# Side-chain changes in a minibinder against an ArsR/SmtB family transcription factor

The target was an ArsR/SmtB family transcription factor from Caldimonas.

Target sequence: MSETRTDLAQHDAQLVFEQAAELFGLLAAPMRLRIISELCEGERNVSQLLERTGATQANMSQHLAMLYRAGVLTRRRDGSQVYYRLGDRRLAGLCRTLCTDVAAGLHASVPRDP

Starting binder sequence: SREEDERYLREVKERLSAWVEKGDSEAIKAELDKIKYRLENEPFSPEFREALREVYGNGEMKYRILLVAQQQ

Folding the sequences together gives this model.
């Protein structure tokens, strides 16, 4: 009884780390971070994402598919256009916090002329 | 009112997006300062307050990234 509950608790904790690691893996590409950043304020179609990121269509399609399959993005069709939007606000919040901190550090580390 | 709050939220998002596209870091900063003032001083609903904080956070991220890019 207690051994079974202890095993389940350790299994649940391991699942947490495994799922978190998968999310960090999704963030481990500059282009995917860029896409998430571009979608923070609302949905965009593929043409808009290409224009704003400078990515090739093949590269963008690959990253969008990865994020969509993982549930990070949702999408809708409007005529011939497919619009993507963030499906996971917590991941967007994590990305925003980290990128803000990194940018602040880079800005503060620029040498000043004495 | 709720309708006025929702309009404000939409318009702030649009302004910030446009200024980010133009690289107008001063305009972004001014808008962020106004949002922060309103968050600190106005009695928004909890739901609206959360949405506005999200807009602020997104804008702050874009602002900080823009400052790095503008250093050359």
């Amino acid at each position: 009884m207690s051994e079974t509950r202890t095993d389940l608790a350790q299994h649940d904790a391991q699942l947490v780390f495994e799922q978190a690691a998968e999310l960090f893996g999704l963030l481990a590409a500059p282009m995917r971070l860029r896409i998430i950043s571009e979608l923070c304020e609302g949905e965009r179609n593929v043409s808009q994402l290409l224009e704003r990121t400078g990515a090739t269509q093949a590269n963008m399609s690959q990253h969008l598919a990865m994020l969509y399959r993982a549930g990070v993005l949702t999408r809708r069709r409007d005529g011939s256009q497919v619009y993507y939007r963030l499906g996971d606000r917590r991941l967007a919040g994590l990305c925003r916090t980290l990128c803000t901190d990194v940018a602040a550090g880079l800005h503060a580390s620029v040498p000043r002329d004495p | 009112s709720r309708e006025e709050d929702e309009r404000y939220l939409r318009e702030v998002k649009e302004r910030l997006s446009a200024w980010v596209e133009k690289g107008d870091s001063e305009a972004i900063k001014a808008e962020l300062d106004k949002i922060k003032y309103r968050l600190e001083n106005e009695p928004f609903s909890p739901e609206f307050r959360e949405a506005l904080r999200e807009v602020y956070g997104n804008g702050e991220m874009k602002y900080r990234i823009l400052l790095v890019a503008q250093q050359q």

All structures and outcomes here were predicted by computer, and none was measured in the laboratory.

## Glu54Phe and Gly57Ala

The first candidate made two changes in the binder's third helix, Glu54Phe and Gly57Ala. Glu54 had formed a salt bridge with the target's Arg89, while Gly57 only grazed the target's Arg96. The candidate was a poorer predicted binder, and the starting design remained the baseline, the best design so far. No reliable pose emerged. Phenylalanine cannot form a salt bridge, which may have mattered, but the alanine could also have contributed.

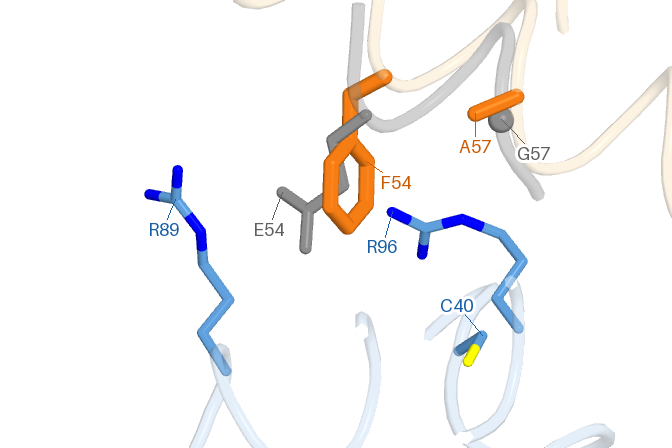
Glu54Phe and Gly57Ala near the target's Cys40, Arg89 and Arg96, with old side chains gray, new ones orange and target residues blue. Here and below, any dashes link polar atoms that lie close in one sampled model; only those that persist from model to model count as bonds in the text.

## Leu67Glu

Leu67, farther along helix 3, rested against the target's His107. With Leu67Glu, the candidate ranked about level with the baseline, which was retained. The glutamate's contacts could not be established, but the result suggested that a hydrophobic side chain was not essential here.

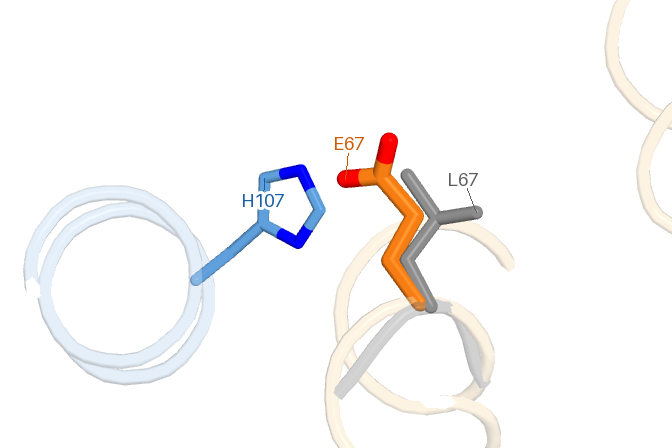
Leu67Glu beside the target's His107.

## Leu67Phe

Leu67Phe put an aromatic ring in place of the same leucine beside the target's His107. This change was expected to reduce affinity, so leucine stayed. The complex was too uncertain to interpret, although a rigid ring may have fitted less easily than leucine or glutamate.

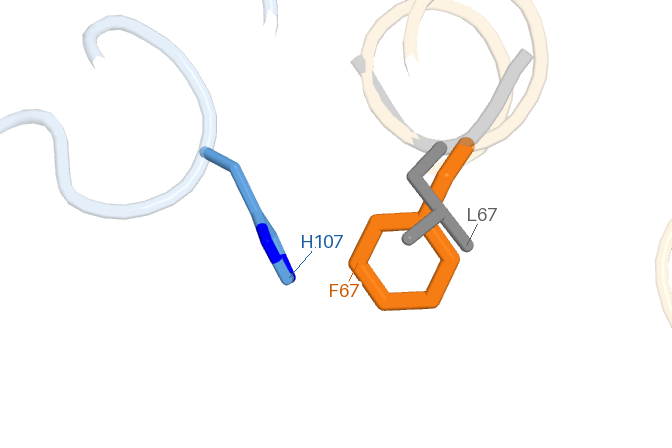
Leu67Phe next to the target's His107.

## Ser17Lys and Arg64Leu

Ser17Lys in helix 1 was paired with Arg64Leu in helix 3. Ser17 had lain at the fringe of the target's Glu41, and Arg64 had only brushed the target's Thr100 and Ala103. The candidate was predicted to bind more tightly and became the baseline.

Leu64 packed against the target's Ala104, while Lys17 sat near the like-charged target residue Arg44. Elsewhere, the binder's Lys62 gained a salt bridge to the target's Glu41. The binder's Glu21 lost its bridge to the target's Arg52, and its Asn58 stopped packing on the target's Arg96. Leucine plausibly suited the small nonpolar alanine surface better than arginine, but neither change was tried alone.

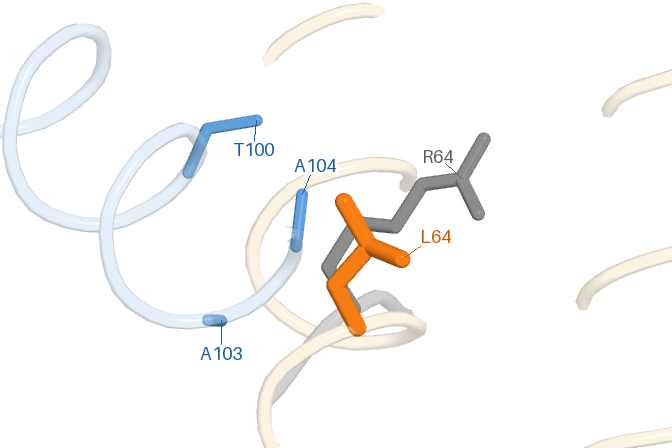
Arg64Leu near the target's Thr100, Ala103 and Ala104.

## Val20Leu

Val20Leu lengthened a helix 1 side chain that made only glancing contact with the target's Arg52. Predicted binding was much weaker, and the change was discarded. With no dependable pose, the size of the effect went unexplained.

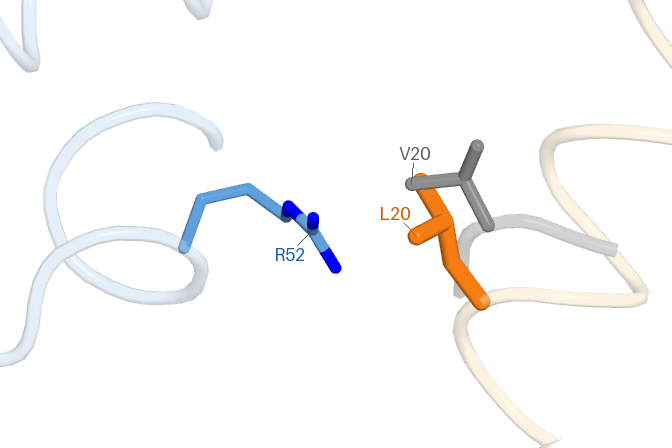
Val20Leu near the target's Arg52, with the variant overlaid on the baseline pose.

## Glu60Asp

Glu60, in helix 3, packed against the target's Thr100. Glu60Asp kept the charge but removed a methylene group. The candidate ranked far worse, leaving the baseline in place. Its position on the target was uncertain. Charge alone was evidently insufficient, perhaps because aspartate has less reach and favors helices less than glutamate does.

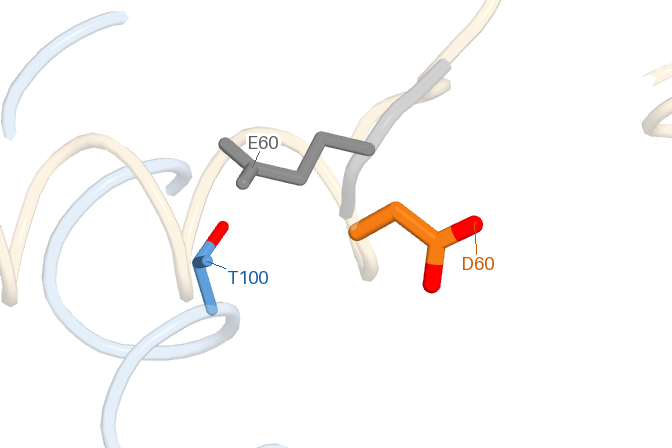
Glu60Asp beside the target's Thr100, superimposed on the baseline pose.

## Leu67Tyr

Leu67Tyr returned to the leucine lying against the target's His107. The result was a poorer predicted binder, and leucine was again kept. No trustworthy pose was obtained. Since phenylalanine had also fared poorly while glutamate had been tolerated, aromatic bulk seemed the likeliest problem.

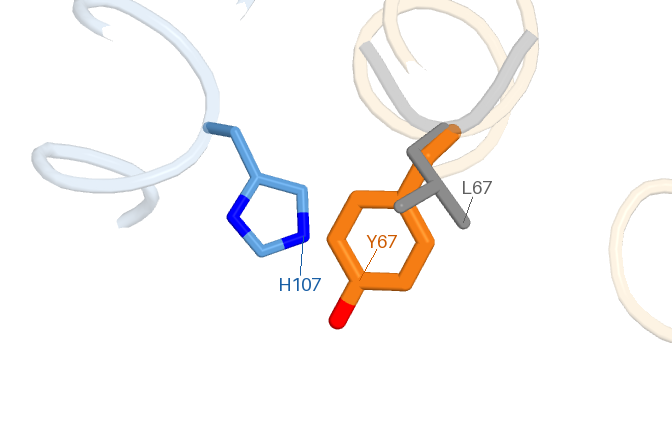
Leu67Tyr alongside the target's His107.

## Glu21Arg and Glu60Gln

This candidate removed two negative charges through Glu21Arg and Glu60Gln. Glu21, in helix 1, now only skirted the target's Arg44 and Arg52, while Glu60 packed on the target's Thr100. The pair was expected to reduce affinity and was dropped. The new contacts were unresolved. An arginine facing the target's arginines may have been repelled, though the loss of charge at position 60 could also have counted.

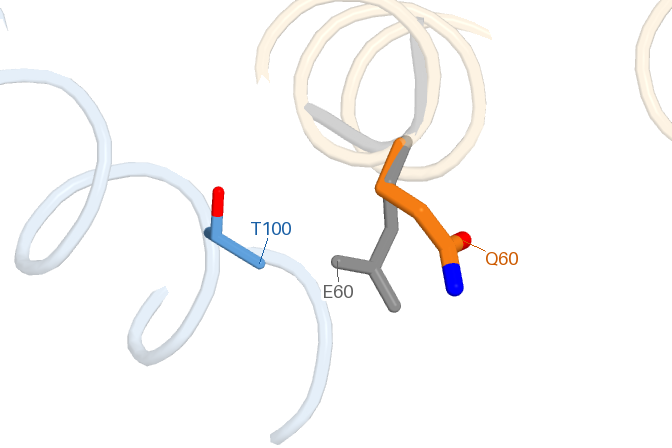
Glu60Gln near the target's Thr100, with the variant placed on the baseline pose.

## Met61Val and Lys62Val

Met61Val and Lys62Val changed neighbors in helix 3. Met61 had packed against the target's Ser37, Arg96 and Cys99. Lys62 had touched the target's Ser37 and paired with its Glu41. The candidate was predicted to bind far more weakly, so the baseline stood. No convincing pose was found. Valine is short, uncharged and a modest helix former, so lost reach, a lost salt bridge or a less stable helix could each have contributed.

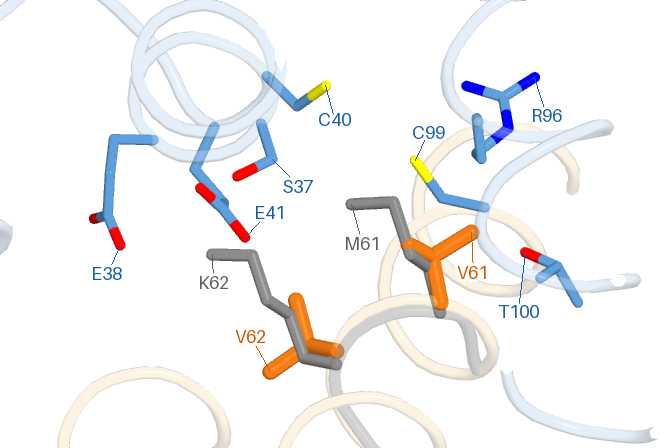
Met61Val and Lys62Val, overlaid on the baseline pose, near target residues including Ser37, Glu41, Arg96 and Cys99.

## Glu54Tyr and Asn58Gln

Glu54Tyr replaced the partner of the target's Arg89. Asn58Gln lengthened a helix 3 residue that packed on the target's Cys40 and hydrogen-bonded to that residue's backbone and to the target's Arg96. Together they ranked far worse and were not kept. The pose was unreliable, but tyrosine removed a charge, and the longer amide may have disturbed hydrogen bonds that depend on precise spacing.

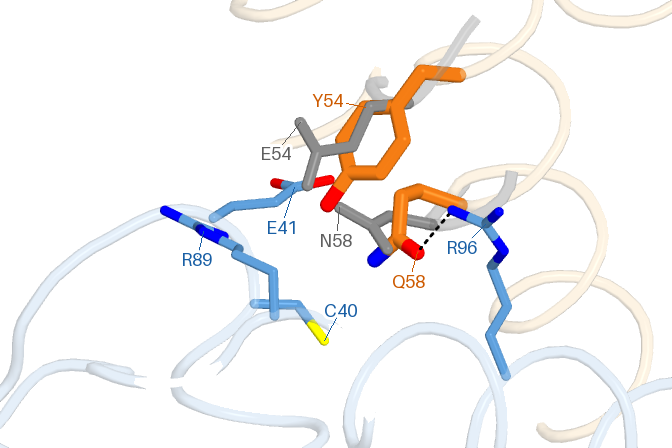
Glu54Tyr and Asn58Gln near the target's Cys40, Glu41, Arg89 and Arg96.

## Glu50His and Glu54Asp

Glu50His altered a helix 3 residue with no lasting target contact, while Glu54Asp shortened the acid paired with the target's Arg89. Predicted affinity was essentially unchanged, and the baseline was retained. His50 also made no persistent contact. Asp54 switched to the target's Arg96, forming a salt bridge and a backbone hydrogen bond. One acid–arginine pairing may simply have substituted for another.

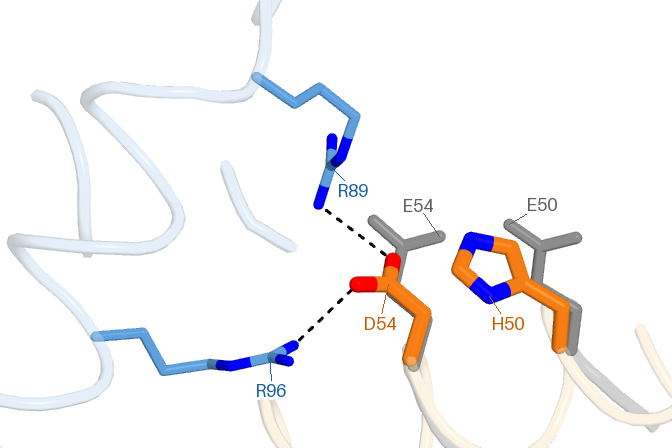
Glu54Asp and Glu50His, with the target's Arg89 and Arg96.

## Glu54Val and Glu60Ser

Glu54Val and Glu60Ser removed the side chains that bridged to the target's Arg89 and packed on its Thr100, respectively. The candidate was a much poorer predicted binder and was set aside. Its contacts could not be read reliably. Every candidate lacking an acid at position 54 had lost ground, but each carried a second change, and position 60 was already sensitive on its own.

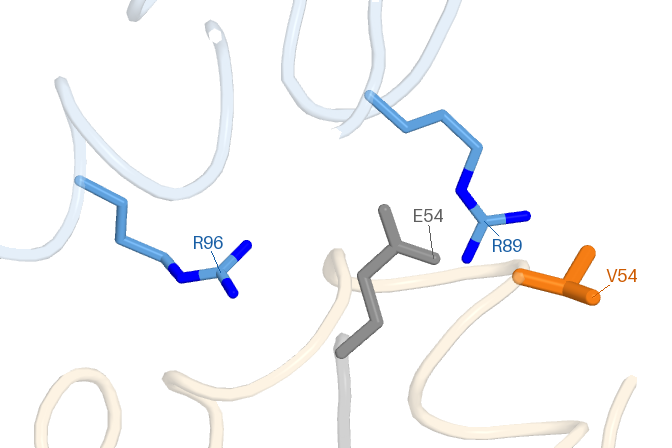
Glu54Val near the target's Arg89 and Arg96, superimposed on the baseline pose.

## Val20Glu and Leu64Gln

Val20Glu placed an acid where valine had grazed the target's Arg52, and Leu64Gln made the residue against the target's Ala104 polar. Weaker binding was predicted, and neither change was carried forward. The pose remained uncertain. Glutamine may have matched the alanine surface less well, although changing Val20 alone had already been costly.

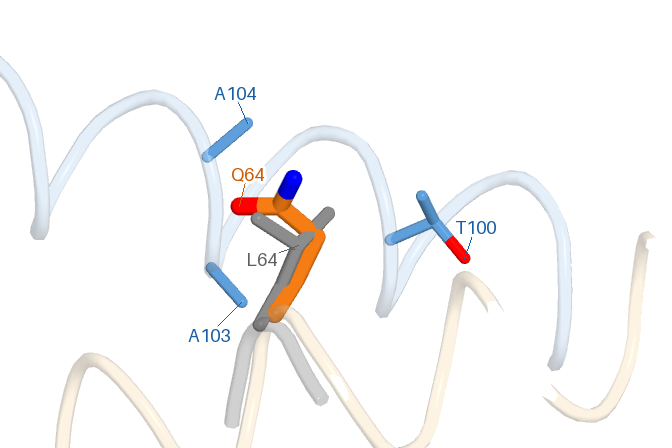
Leu64Gln near the target's Thr100, Ala103 and Ala104.

## Glu21Asp and Lys62Arg

Glu21Asp and Lys62Arg both preserved charge while altering shape. Glu21 had made only marginal contact with the target's Arg44 and Arg52, and Lys62 had packed on the target's Ser37 and bridged to its Glu41. The pair was expected to enhance affinity greatly, and this candidate became the baseline.

Asp21 formed salt bridges with the target's Arg44 and Arg52, plus a backbone hydrogen bond with the latter. Arg62 bridged to the target's Glu38 and Glu41, packed against both and against Ser37, and hydrogen-bonded to the Ser37 backbone. The binder's Lys17 also gained packing on the target's Arg44 and a hydrogen bond to the backbone of its Glu43.

Like charges came close as well, with Asp21 near the target's Glu38 and Arg62 near its Arg44 and Arg52. The salt bridges apparently outweighed this repulsion. Arginine's broad guanidinium group can engage neighboring acids together, but the gain could not be divided between the changes.

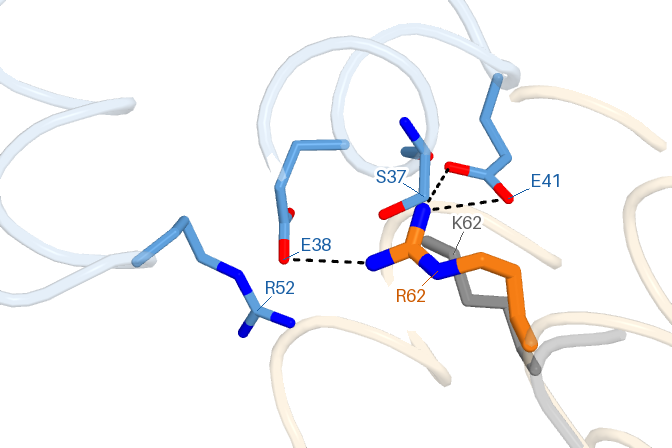
Lys62Arg among the target's Ser37, Glu38, Glu41 and Arg52.

## Lys13Asn

Lys13, in helix 1, had scarcely reached the target's Glu41. Lys13Asn gave a better predicted binder and was adopted into the baseline. Asn13 packed against that glutamate. A compact, neutral amide may have settled there more readily than a long, flexible lysine, whose opposite charge had produced no salt bridge.

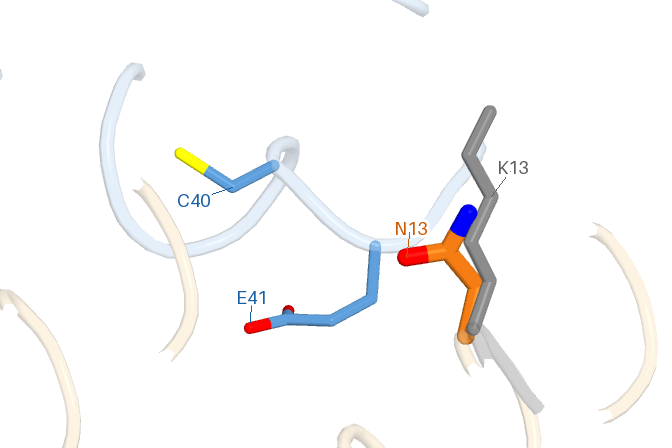
Lys13Asn near the target's Cys40 and Glu41.

## Gln71Tyr

Gln71, near the end of helix 3, packed on the target's His107 and hydrogen-bonded to it. Gln71Tyr was expected to reduce affinity sharply, so glutamine stayed. The variant could not be placed with confidence. A rigid phenol probably could not reproduce the amide's hydrogen-bond geometry.

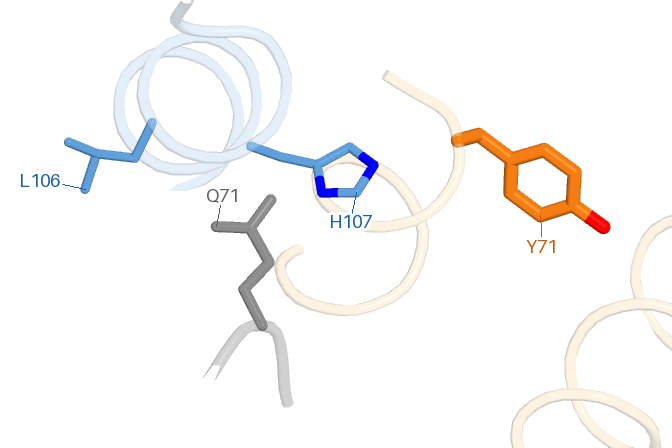
Gln71Tyr near the target's Leu106 and His107, overlaid on the baseline pose.

## Met61Leu and Leu64Phe

Met61Leu and Leu64Phe exchanged hydrophobic side chains. Met61 had lain against the target's Ser37, Arg96 and Cys99, and Leu64 against its Ala104. The candidate ranked far worse and was discarded.

Yet Leu61 kept methionine's partners and added the target's Thr100, while Phe64 touched the target's Ala103 as well as Ala104. The binder's Asn58 also regained a hydrogen bond to the target's Cys40 backbone. These contacts did not explain the decline, a reminder that more contact need not mean a better fit.

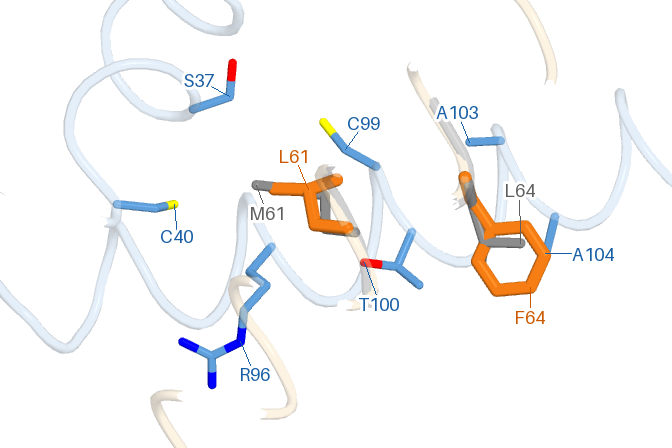
Met61Leu and Leu64Phe near target residues including Ser37, Arg96, Cys99, Thr100, Ala103 and Ala104.

## Asp21Tyr

Asp21Tyr replaced the acid that bridged to the target's Arg44 and Arg52 and lay near its Glu38. The variant was predicted to bind much more weakly, and aspartate was retained. Tyr21 still packed on the target's Arg52 and gained a hydrogen bond to its Glu51, but the salt bridges were gone. This single change suggested that a negative charge mattered here.

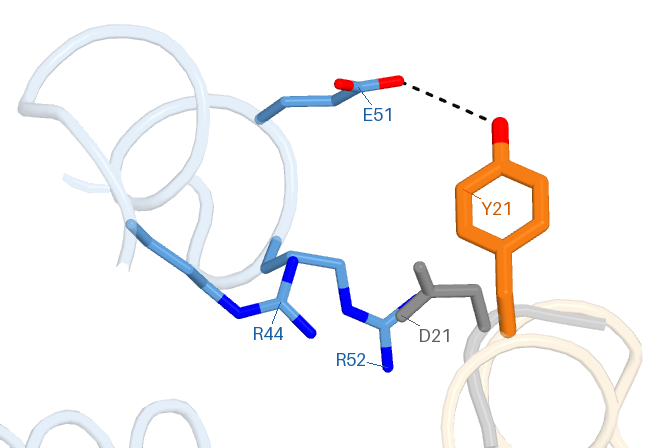
Asp21Tyr near the target's Arg44, Glu51 and Arg52.

## Asn13Arg and Arg62Tyr

Asn13Arg replaced the amide packed against the target's Glu41. Arg62Tyr replaced the residue that engaged the target's Ser37, Glu38 and Glu41. The candidate was a far poorer predicted binder, and the baseline held.

The pose shifted. Arg13 only brushed the target's Glu41, and Tyr62 kept just the hydrogen bond to the target's Ser37 backbone. The binder's Lys17 lost its contacts with the target's Glu41, Glu43 and Arg44. Losing Arg62's salt bridges probably loosened this region, though Arg13 may have shared responsibility.

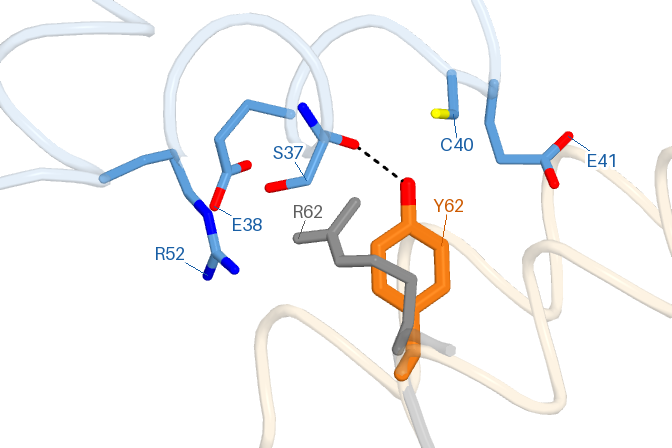
Arg62Tyr near the target's Ser37, Glu38, Cys40, Glu41 and Arg52.

## The resulting design

The best design carried Lys13Asn, Ser17Lys, Glu21Asp, Lys62Arg and Arg64Leu. It ranked far better than the start, and its interface was predicted with confidence.

Final binder sequence: SREEDERYLREVNERLKAWVDKGDSEAIKAELDKIKYRLENEPFSPEFREALREVYGNGEMRYLILLVAQQQ

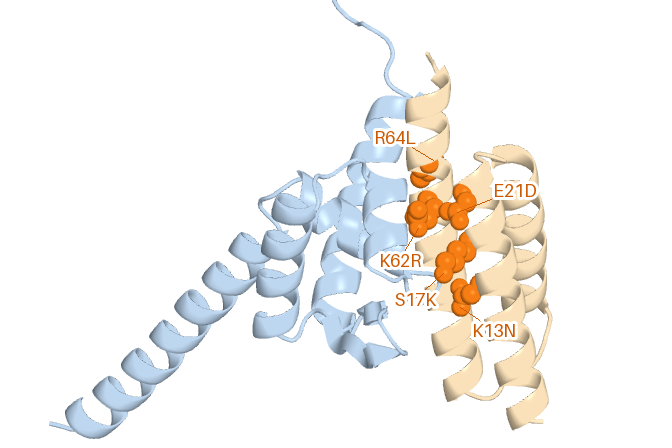
The final complex, with the target pale blue, the binder pale orange and side chains that differ from the start as orange spheres.

## What the predictions favored

The predictions favored closely matched charges around the target's Glu38, Glu41, Arg44 and Arg52. The binder's Asp21 paired with the arginines and its Arg62 with the glutamates. Beside them, the binder's compact Asn13 and long Lys17 packed against the target's loop.

Along binder helix 3, the preferred pattern was an acid at 54 facing the target's Arg89 or Arg96, a short amide at 58 against its Cys40 and Arg96, and glutamate at 60 against its Thr100. Flexible Met61 lay against the target's Ser37, Arg96 and Cys99, and aliphatic Leu64 against its Ala104. Val68, which was never varied, covered the target's Ala103, Leu106 and His107. That histidine also met the binder's Leu67 and hydrogen-bonded to its Gln71.

Single changes argued against aromatic rings at binder positions 21, 67 and 71, against enlarging Val20 to leucine, and against shortening Glu60. Paired changes suggested, less firmly, avoiding loss of charge at 54 or 62, branched replacements for Met61, and polar or aromatic side chains at 64.